# Side-chain substitutions in an antibody against a bacterial aldehyde dehydrogenase

A methionine projects from a helix in the middle of this site, offering a flexible, nonpolar side chain among several glutamates. The target is a bacterial aldehyde dehydrogenase, possibly just one domain of it, and the binder is an antibody Fv. All structures and outcomes here come from computation, and none from experiment.

Target sequence: MNISDETTAKEAIDMWRSKAPKEQLRRIRQAIETLELNQMHYENRGNEKGVIRSENAIDILSQRRMEIESEL

Starting design: VH: EVQLVQSGAEVKKPGSSVKVSCKASGYTFTVKLIHWVRQAPGQGLEWIGEIDPKSGTTKYNQKFKDRATLTVDKSTSTAYMELSSLRSEDTAVYYCARDPSYERPGIFNVWGQGTLVTVSS VL: DIQMTQSPSSVSASVGDRVTITCKASQSISNYLAWYQQKPGKSPKLLIYKANNLMTGVPSRFSDSGSGTDFTLTISSLQPEDFATYFCQQLQSYPWTFGGGTKVEIK

Here is the predicted structure of the unmutated complex.
Amino acid sequence: MNISDETTAKEAIDMWRSKAPKEQLRRIRQAIETLELNQMHYENRGNEKGVIRSENAIDILSQRRMEIESEL
Amino acid sequence: EVQLVQSGAEVKKPGSSVKVSCKASGYTFTVKLIHWVRQAPGQGLEWIGEIDPKSGTTKYNQKFKDRATLTVDKSTSTAYMELSSLRSEDTAVYYCARDPSYERPGIFNVWGQGTLVTVSS
Amino acid sequence: DIQMTQSPSSVSASVGDRVTITCKASQSISNYLAWYQQKPGKSPKLLIYKANNLMTGVPSRFSDSGSGTDFTLTISSLQPEDFATYFCQQLQSYPWTFGGGTKVEIK
Repeated sequence: MNISDETTAKEAIDMWRSKAPKEQLRRIRQAIETLELNQMHYENRGNEKGVIRSENAIDILSQRRMEIESEL
Repeated sequence: EVQLVQSGAEVKKPGSSVKVSCKASGYTFTVKLIHWVRQAPGQGLEWIGEIDPKSGTTKYNQKFKDRATLTVDKSTSTAYMELSSLRSEDTAVYYCARDPSYERPGIFNVWGQGTLVTVSS
Repeated sequence: DIQMTQSPSSVSASVGDRVTITCKASQSISNYLAWYQQKPGKSPKLLIYKANNLMTGVPSRFSDSGSGTDFTLTISSLQPEDFATYFCQQLQSYPWTFGGGTKVEIK
């Protein structure tokens, strides 16, 4: 699944919801890492829309990560 | 444009403390880790520690744990590194650096211009 | 701590030469390595991270190879602007540690 924006982040979270909490966290952390590195490249190229899009997706995934961590 | 701008050079006596500032601009300050790295004249790079600007949580290189203090002021988007009990061996250029990855830290993609701290008796 | 041993400490080469810089880790770091360029009086500049990921604007003559403990940075055809000191850094675990540097000088 390609996670590049808010919509795809929400879709991924929904798709992963049936998995064990530890597996959900693993997938979320990997997705956030990928988005952070892509954001770095957008930033270097002056692509402000890409930076913002990545940040919004990261925020959504990070909120879900915190929800899962609070239940463990 | 993402920038980290550091305070100016300092000359200090042994036994004193120094506090170096690092003002961030061009991005949301609280979402990226800030690291501190030093370079003694003609030497390599040495990691001092990192701070999470959102929570204030720190990690230190054990070498500096008892003497270094990292803080942030979220209202001014500024990170600080204080080094106490200064010795001549602490003479170095001190850098702040931003890490693009929270989940896999250690990459330093944006660097401040450096602050020369000279410790002389 | 993971020790990073970098060699050579300096190299003198002509424009157009292939320059190879090596970096060894005291334990496996997988592909978690970064390379930095530092020109005199300037801050370090990130060139390559996590092996094979060139930063935007870094010329294609820069490349790296390796995994585990043995890594190389290669400049395929040295240019005058490549006159700098190069550092490796491991990204595997705290504390973040750097190689001692390699100063590249043009003959």

Numbering runs sequentially along each chain and follows no antibody scheme. Binder residues are marked VH or VL, and unmarked residues belong to the target. At the start, VH CDR-H3 lies along the target from R29 to E43, while VL CDR-L2 and a neighbouring framework residue reach E33, L37, M40, H41 and R45. Each variant is made from the running best, initially the starting design.

## VH N109P

What would you expect if VH N109, in CDR-H3, becomes proline? Expect weaker binding, likely.

Both residues rest against target M40, and the variant even adds contacts from VL M55 and VL T56 to N44, so the contacts do not explain the decline. Proline restricts the backbone and lacks an amide hydrogen, which may suit the base of this loop poorly. Asparagine stays.

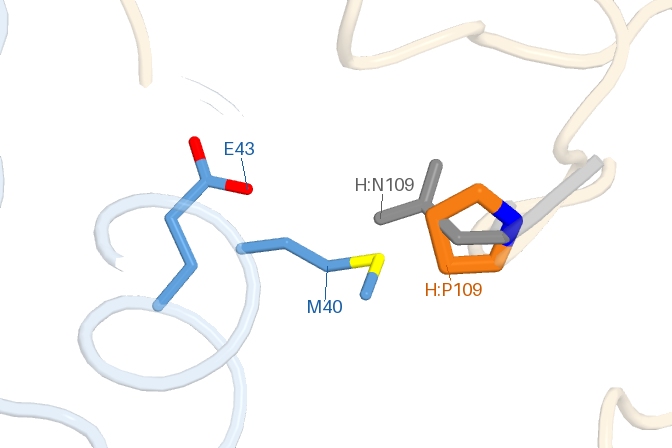
VH N109P, with the old side chain in gray, the new one in orange, and target M40 and E43 in blue. Only one of the repeated predictions is pictured each time, with dashes for its possible hydrogen bonds; the discussion ignores those that don't recur across predictions.

## VH I107L

Is the VH I107L variant a stronger binder than the running best? Yes, it is predicted to be stronger.

In CDR-H3, isoleucine only grazes target L37 and M40, whereas leucine settles against M40. VH E103 also gains a salt bridge to R29. Moving the branch point one carbon outward may fit the same nonpolar bulk more comfortably beside the methionine. VH I107L is carried forward.

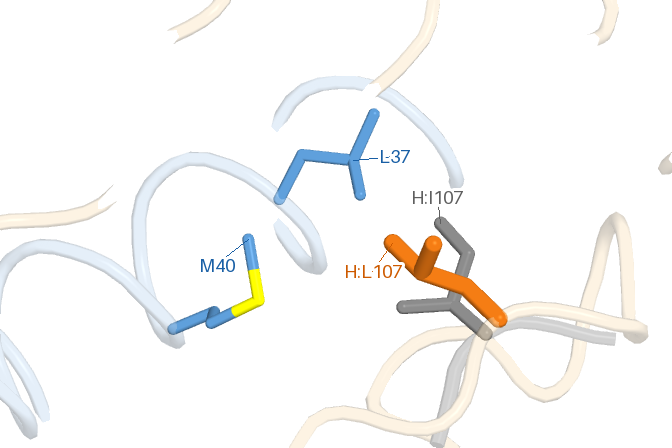
VH I107L beside target L37 and M40.

## VL Y49L

Should the VL Y49L variant be considered an upgrade or a downgrade from the running best? It is a large predicted downgrade.

This framework tyrosine lies across target L37, M40 and H41 and hydrogen bonds to H41. Leucine keeps only the M40 contact. Elsewhere, VH E103 loses its backbone hydrogen bond to E36, although VH K32 gains a salt bridge to E55. Nonpolar character alone apparently cannot replace a broad ring with a polar tip, and tyrosine stays.

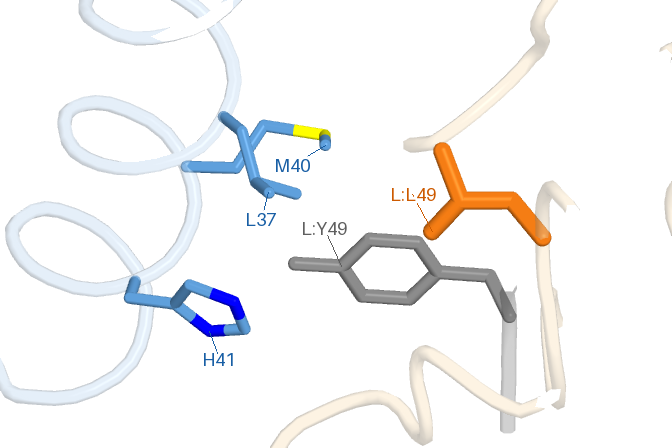
VL Y49L beside target L37, M40 and H41.

## VH S101R

What should happen if arginine replaces VH S101 in CDR-H3? Expect much weaker binding.

Serine sits against target E36 and hydrogen bonds to it. Arginine touches E36 and L37 and forms a salt bridge with E33, and VL T56 picks up R45. However, the serine's hydrogen bond disappears, as does the backbone bond from VH E103 to E36. The long side chain probably disturbs a close fit around E36 that matters more than the added charge pair. Serine is kept.

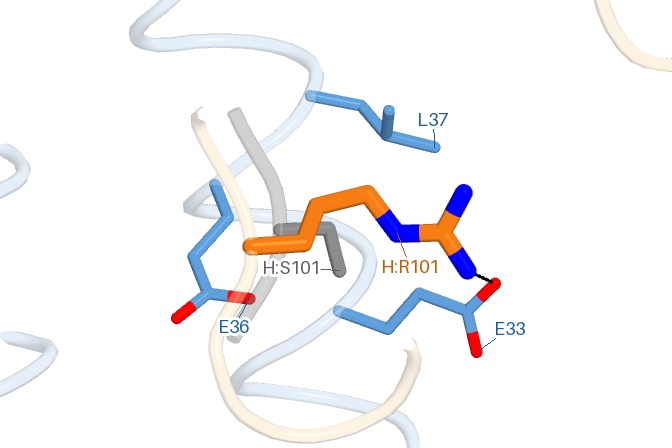
VH S101R with target E33, E36 and L37.

## VH P100F

Does VH P100F make a stronger binder than the running best? No, the prediction is far weaker.

The CDR-H3 proline leans on target M40. With phenylalanine, the complex cannot be modelled reliably, so there are no new contacts to interpret. The loop may need proline's compact shape or its backbone constraint. The variant is set aside.

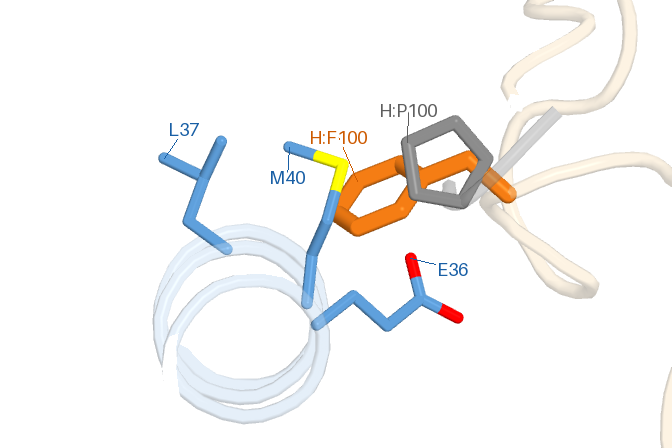
VH P100F with target E36, L37 and M40.

## VH Y102F

Is the VH Y102F variant to be considered a downgrade? No, it is computed to be essentially a lateral move.

This CDR-H3 residue hydrogen bonds to target E36 through its backbone, and phenylalanine does the same. The tyrosine hydroxyl plays no part in that bond, which probably explains why removing it matters so little. The running best keeps tyrosine.

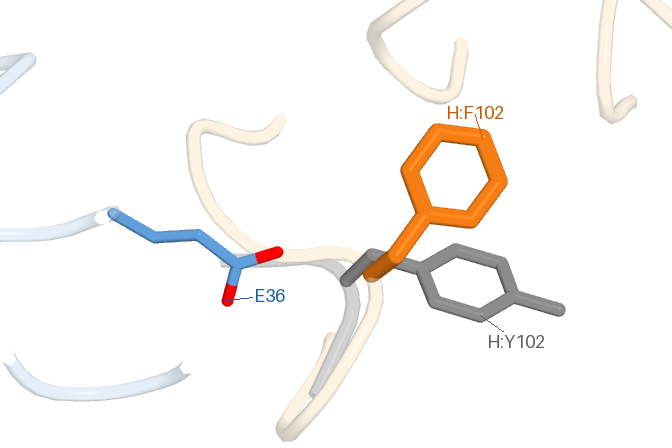
VH Y102F beside target E36.

## VH S101Y

What would you expect from tyrosine in place of VH S101? Expect binding to weaken sharply.

Tyrosine contacts target E36 and L37 but does not reproduce serine's hydrogen bond to E36. VH R104 also comes away from E33, and VL Y49 loses its hydrogen bond to H41. Both side chains carry a hydroxyl, but tyrosine holds it much farther from the backbone. As with arginine, bulk here seems to unsettle neighbouring contacts, and serine remains.

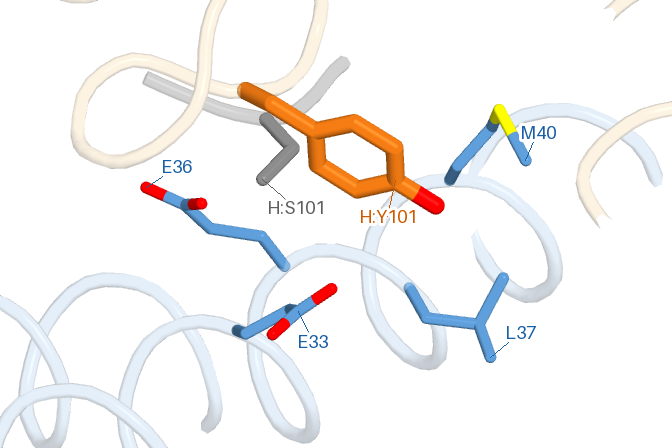
VH S101Y among target E33, E36, L37 and M40.

## VH R98S

Is the VH R98S variant stronger than the running best? No, it is predicted to be much weaker.

Arginine at the start of CDR-H3 forms a salt bridge with target E43, which short, neutral serine cannot supply. The variant has no trustworthy placement on the target, so its contacts are unknown. The charge pair may be an anchor, though arginine could also support the loop's shape. It is retained.

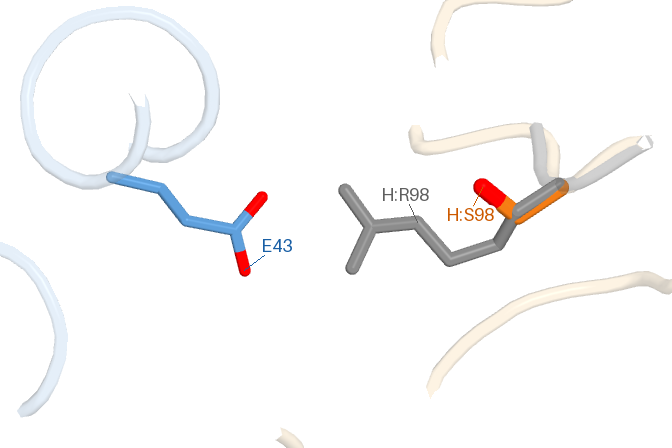
VH R98S laid onto the earlier design's pose, with target E43.

## VL M55S

Should VL M55S count as a step up or a step down? In the model it is a step down.

The CDR-L2 methionine presses against target M40, while serine merely brushes H41 and N44. VH L107 loses its hold on M40 too. VL T56 gains a hydrogen bond to H41 and a contact with R45, but these apparently do not repay the loss of nonpolar cover around M40. Methionine stays.

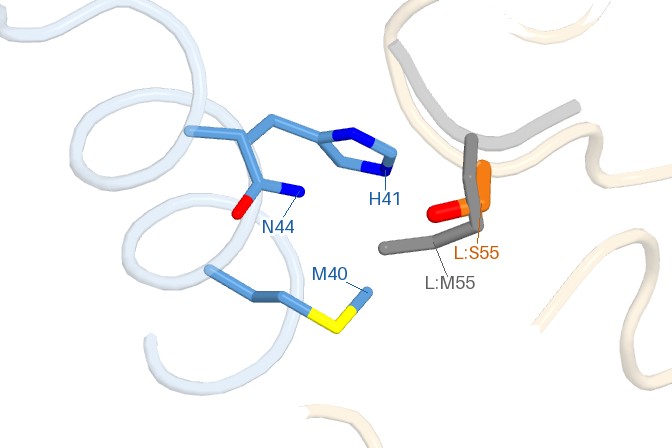
VL M55S with target M40, H41 and N44.

## VH V31R

What would you expect if VH V31, in CDR-H1, becomes arginine? Expect stronger binding, probably.

Valine touches target E55 but offers nothing to its charge. Arginine preserves that contact and adds salt bridges to E55 and D59. A long, positive side chain appears well matched to this acidic patch. VH V31R joins VH I107L in the running best.

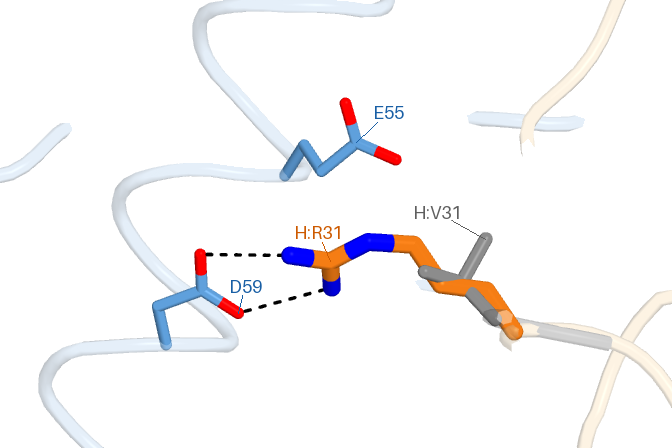
VH V31R beside target E55 and D59.

## VH E103I

Does the VH E103I variant bind more strongly than the running best? Yes, according to the prediction.

The CDR-H3 glutamate lies against target R29, I32 and E33 and forms a salt bridge with R65. Isoleucine gives up the bridge but fits against all of these and E36, and the backbone hydrogen bond to E36 survives. VH L107 loses its M40 contact.

Charged residues have hydrocarbon stems, and together with I32 these probably form a surface that suits a nonpolar partner. Isoleucine also avoids the cost of stripping water from a carboxylate. VH E103I is carried forward.

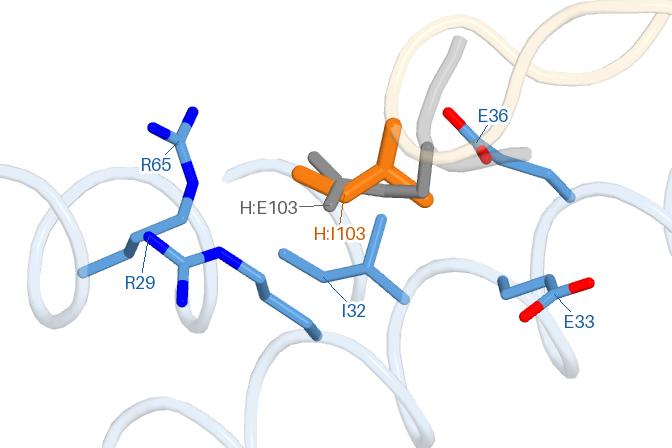
VH E103I among target R29, I32, E33, E36 and R65.

## VH I103Y

Should VH I103Y be considered an upgrade or a downgrade? It is a predicted downgrade.

Tyrosine still meets target R29, I32 and R65, and it hydrogen bonds to R65. It loses isoleucine's contacts with E33 and E36, including the backbone hydrogen bond, and VH S101 lets go of E36 as well. The larger ring may lift the loop away from that glutamate. Isoleucine is kept.

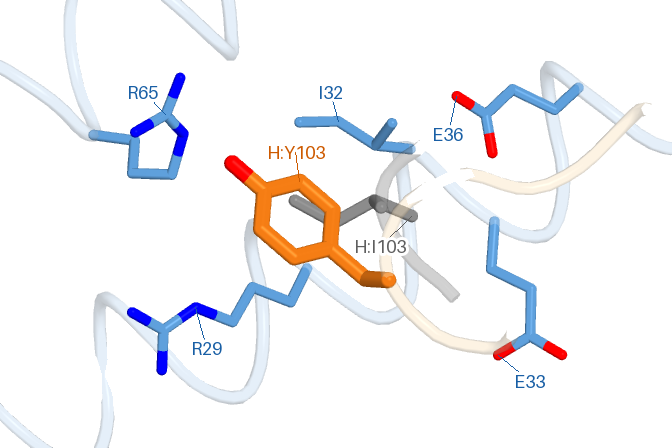
VH I103Y among target R29, I32, E33, E36 and R65.

## VH S101G

What should happen when VH S101 becomes glycine? Expect weaker binding.

Without a hydroxyl, the residue loses its hydrogen bond and scarcely reaches target E36. VH I103 also parts from R65, while VH L107 regains M40. The setback is milder than those with arginine and tyrosine, which suggests that losing the bond has a cost and that extra bulk adds to it. Serine stays.

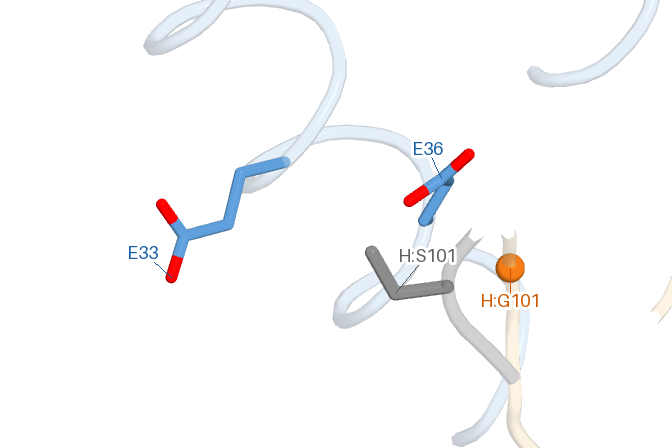
VH S101G beside target E33 and E36.

## VL T56P

Is the VL T56P variant a stronger binder than the running best? No, its predicted binding is about equivalent.

In the running best, this CDR-L2 threonine rests on target N44. Proline spreads across H41, N44 and R45, but VL Y49 stops packing against H41. The gain and loss may cancel, or this edge of the interface may contribute little. Threonine is retained.

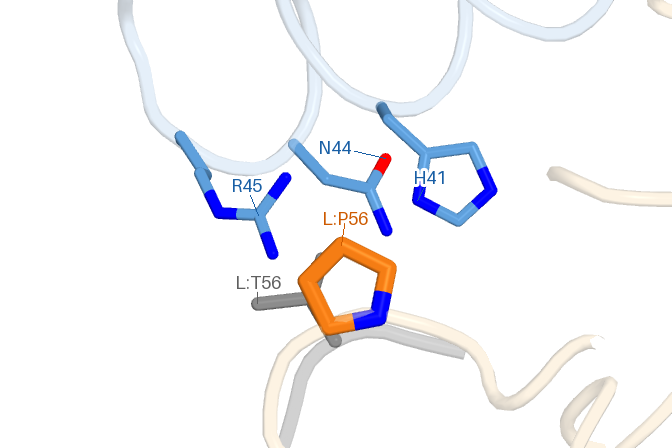
VL T56P with target H41, N44 and R45.

## VL Y49A

Would VL Y49A be a step up or a step down from the running best? The prediction is a step down.

Alanine makes no consistent contact with the target, whereas tyrosine covers L37, M40 and H41 and hydrogen bonds to the histidine. A methyl group is presumably too short to span the gap. Leucine retains some contact yet suffers a larger drop, so reach alone does not rank the replacements. Tyrosine remains.

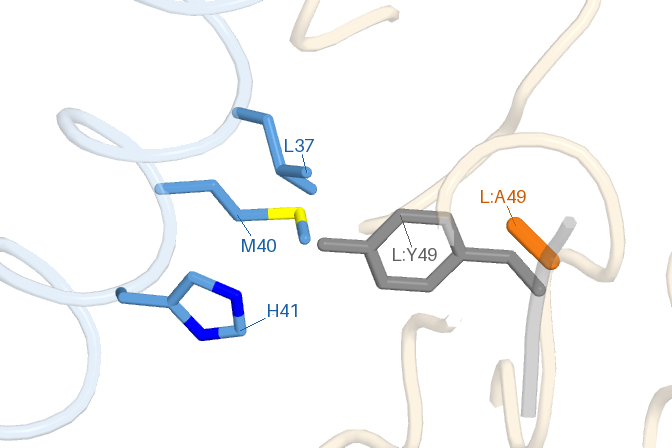
VL Y49A with target L37, M40 and H41.

## VL Y49V

What would you expect if valine takes the place of VL Y49? Expect weaker binding, likely.

Valine only skims target L37 and M40 and offers nothing to H41. VH L107 recovers its contact with M40, but that seems too little to offset the missing ring and hydroxyl. The running best is unchanged.

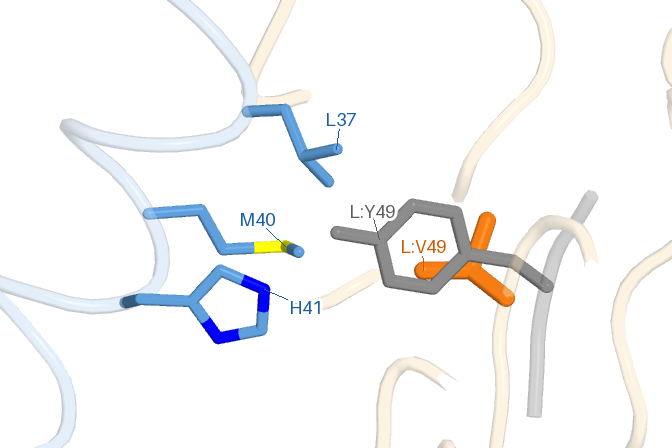
VL Y49V with target L37, M40 and H41.

## VH P100L

Does VH P100L give a stronger binder than the running best? No, it is modelled as far weaker.

Leucine keeps proline's contact with target M40 and adds E36 and L37, so the contacts do not account for the drop. Since phenylalanine also fares badly, a reasonable inference is that proline's constrained ring holds CDR-H3 in a shape that fits the helix. Proline stays.

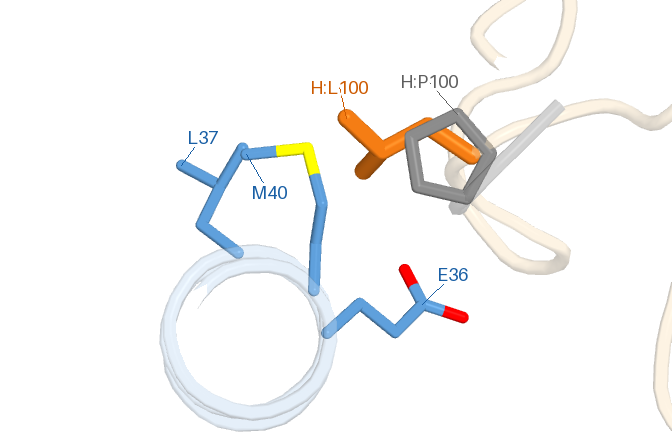
VH P100L with target E36, L37 and M40.

## VL Y49N

Should the VL Y49N variant be considered an upgrade or a downgrade? It is a large downgrade in predicted binding.

Asparagine can form hydrogen bonds, but here it makes none to target H41, leaves M40 and hardly touches L37. Every replacement tried gives up both tyrosine's broad packing and its H41 bond, which probably explains their shared decline. The contacts do not settle why asparagine and leucine cost more than alanine and valine. Tyrosine is kept.

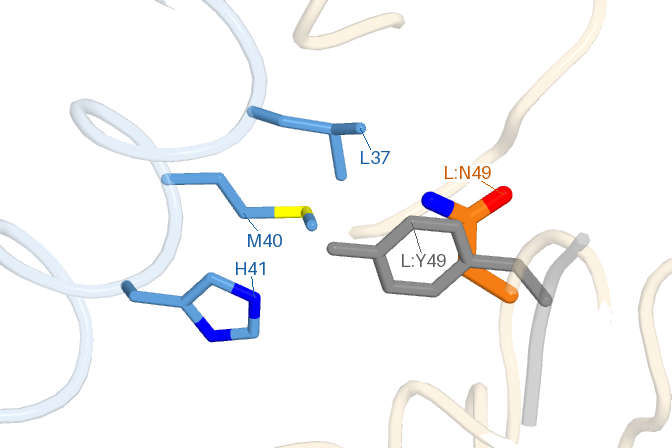
VL Y49N with target L37, M40 and H41.

## VH V31R+E103I+I107L

The best design of the series carries VH V31R+E103I+I107L, with VL unchanged. It is predicted to bind far better than the starting design, and its interface is modelled with confidence.

Final design: VH: EVQLVQSGAEVKKPGSSVKVSCKASGYTFTRKLIHWVRQAPGQGLEWIGEIDPKSGTTKYNQKFKDRATLTVDKSTSTAYMELSSLRSEDTAVYYCARDPSYIRPGLFNVWGQGTLVTVSS VL: DIQMTQSPSSVSASVGDRVTITCKASQSISNYLAWYQQKPGKSPKLLIYKANNLMTGVPSRFSDSGSGTDFTLTISSLQPEDFATYFCQQLQSYPWTFGGGTKVEIK

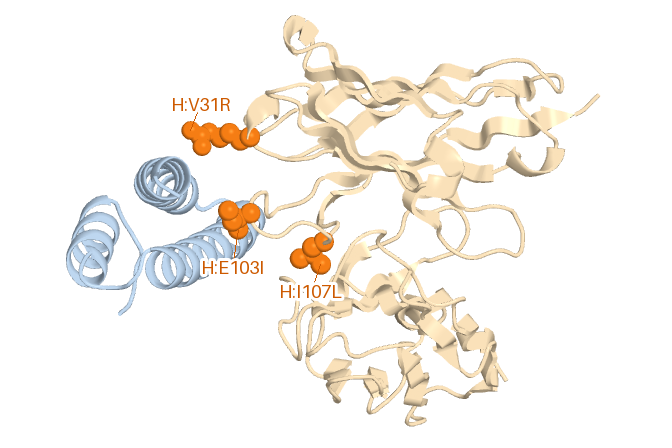
The whole final complex, with the target in pale blue, the binder in pale orange, and side chains that differ from the start as orange spheres.

## What this target wants from a binder

The predictions favor nonpolar cover around target M40, supplied by VH P100, VL M55 and VL Y49, whose hydroxyl also reaches H41. Nearby, they prefer leucine to isoleucine at VH 107, although its M40 contact does not persist in the final design.

At target E36, they favor a closely fitted CDR-H3, with a small hydrogen-bonding serine at VH 101 and backbone bonds from VH 102 and VH 103. Isoleucine suits VH 103 better than glutamate or tyrosine, despite the charged surroundings. Positive charge is favored at VH R98, facing E43, and at VH R31, facing E55 and D59.

Phenylalanine at VH 102 and proline at VL 56 are tolerated without benefit. The predictions disfavor bulk or glycine at VH 101, large nonpolar replacements for VH P100, proline at VH 109, and smaller side chains in place of VH R98, VL Y49 or VL M55.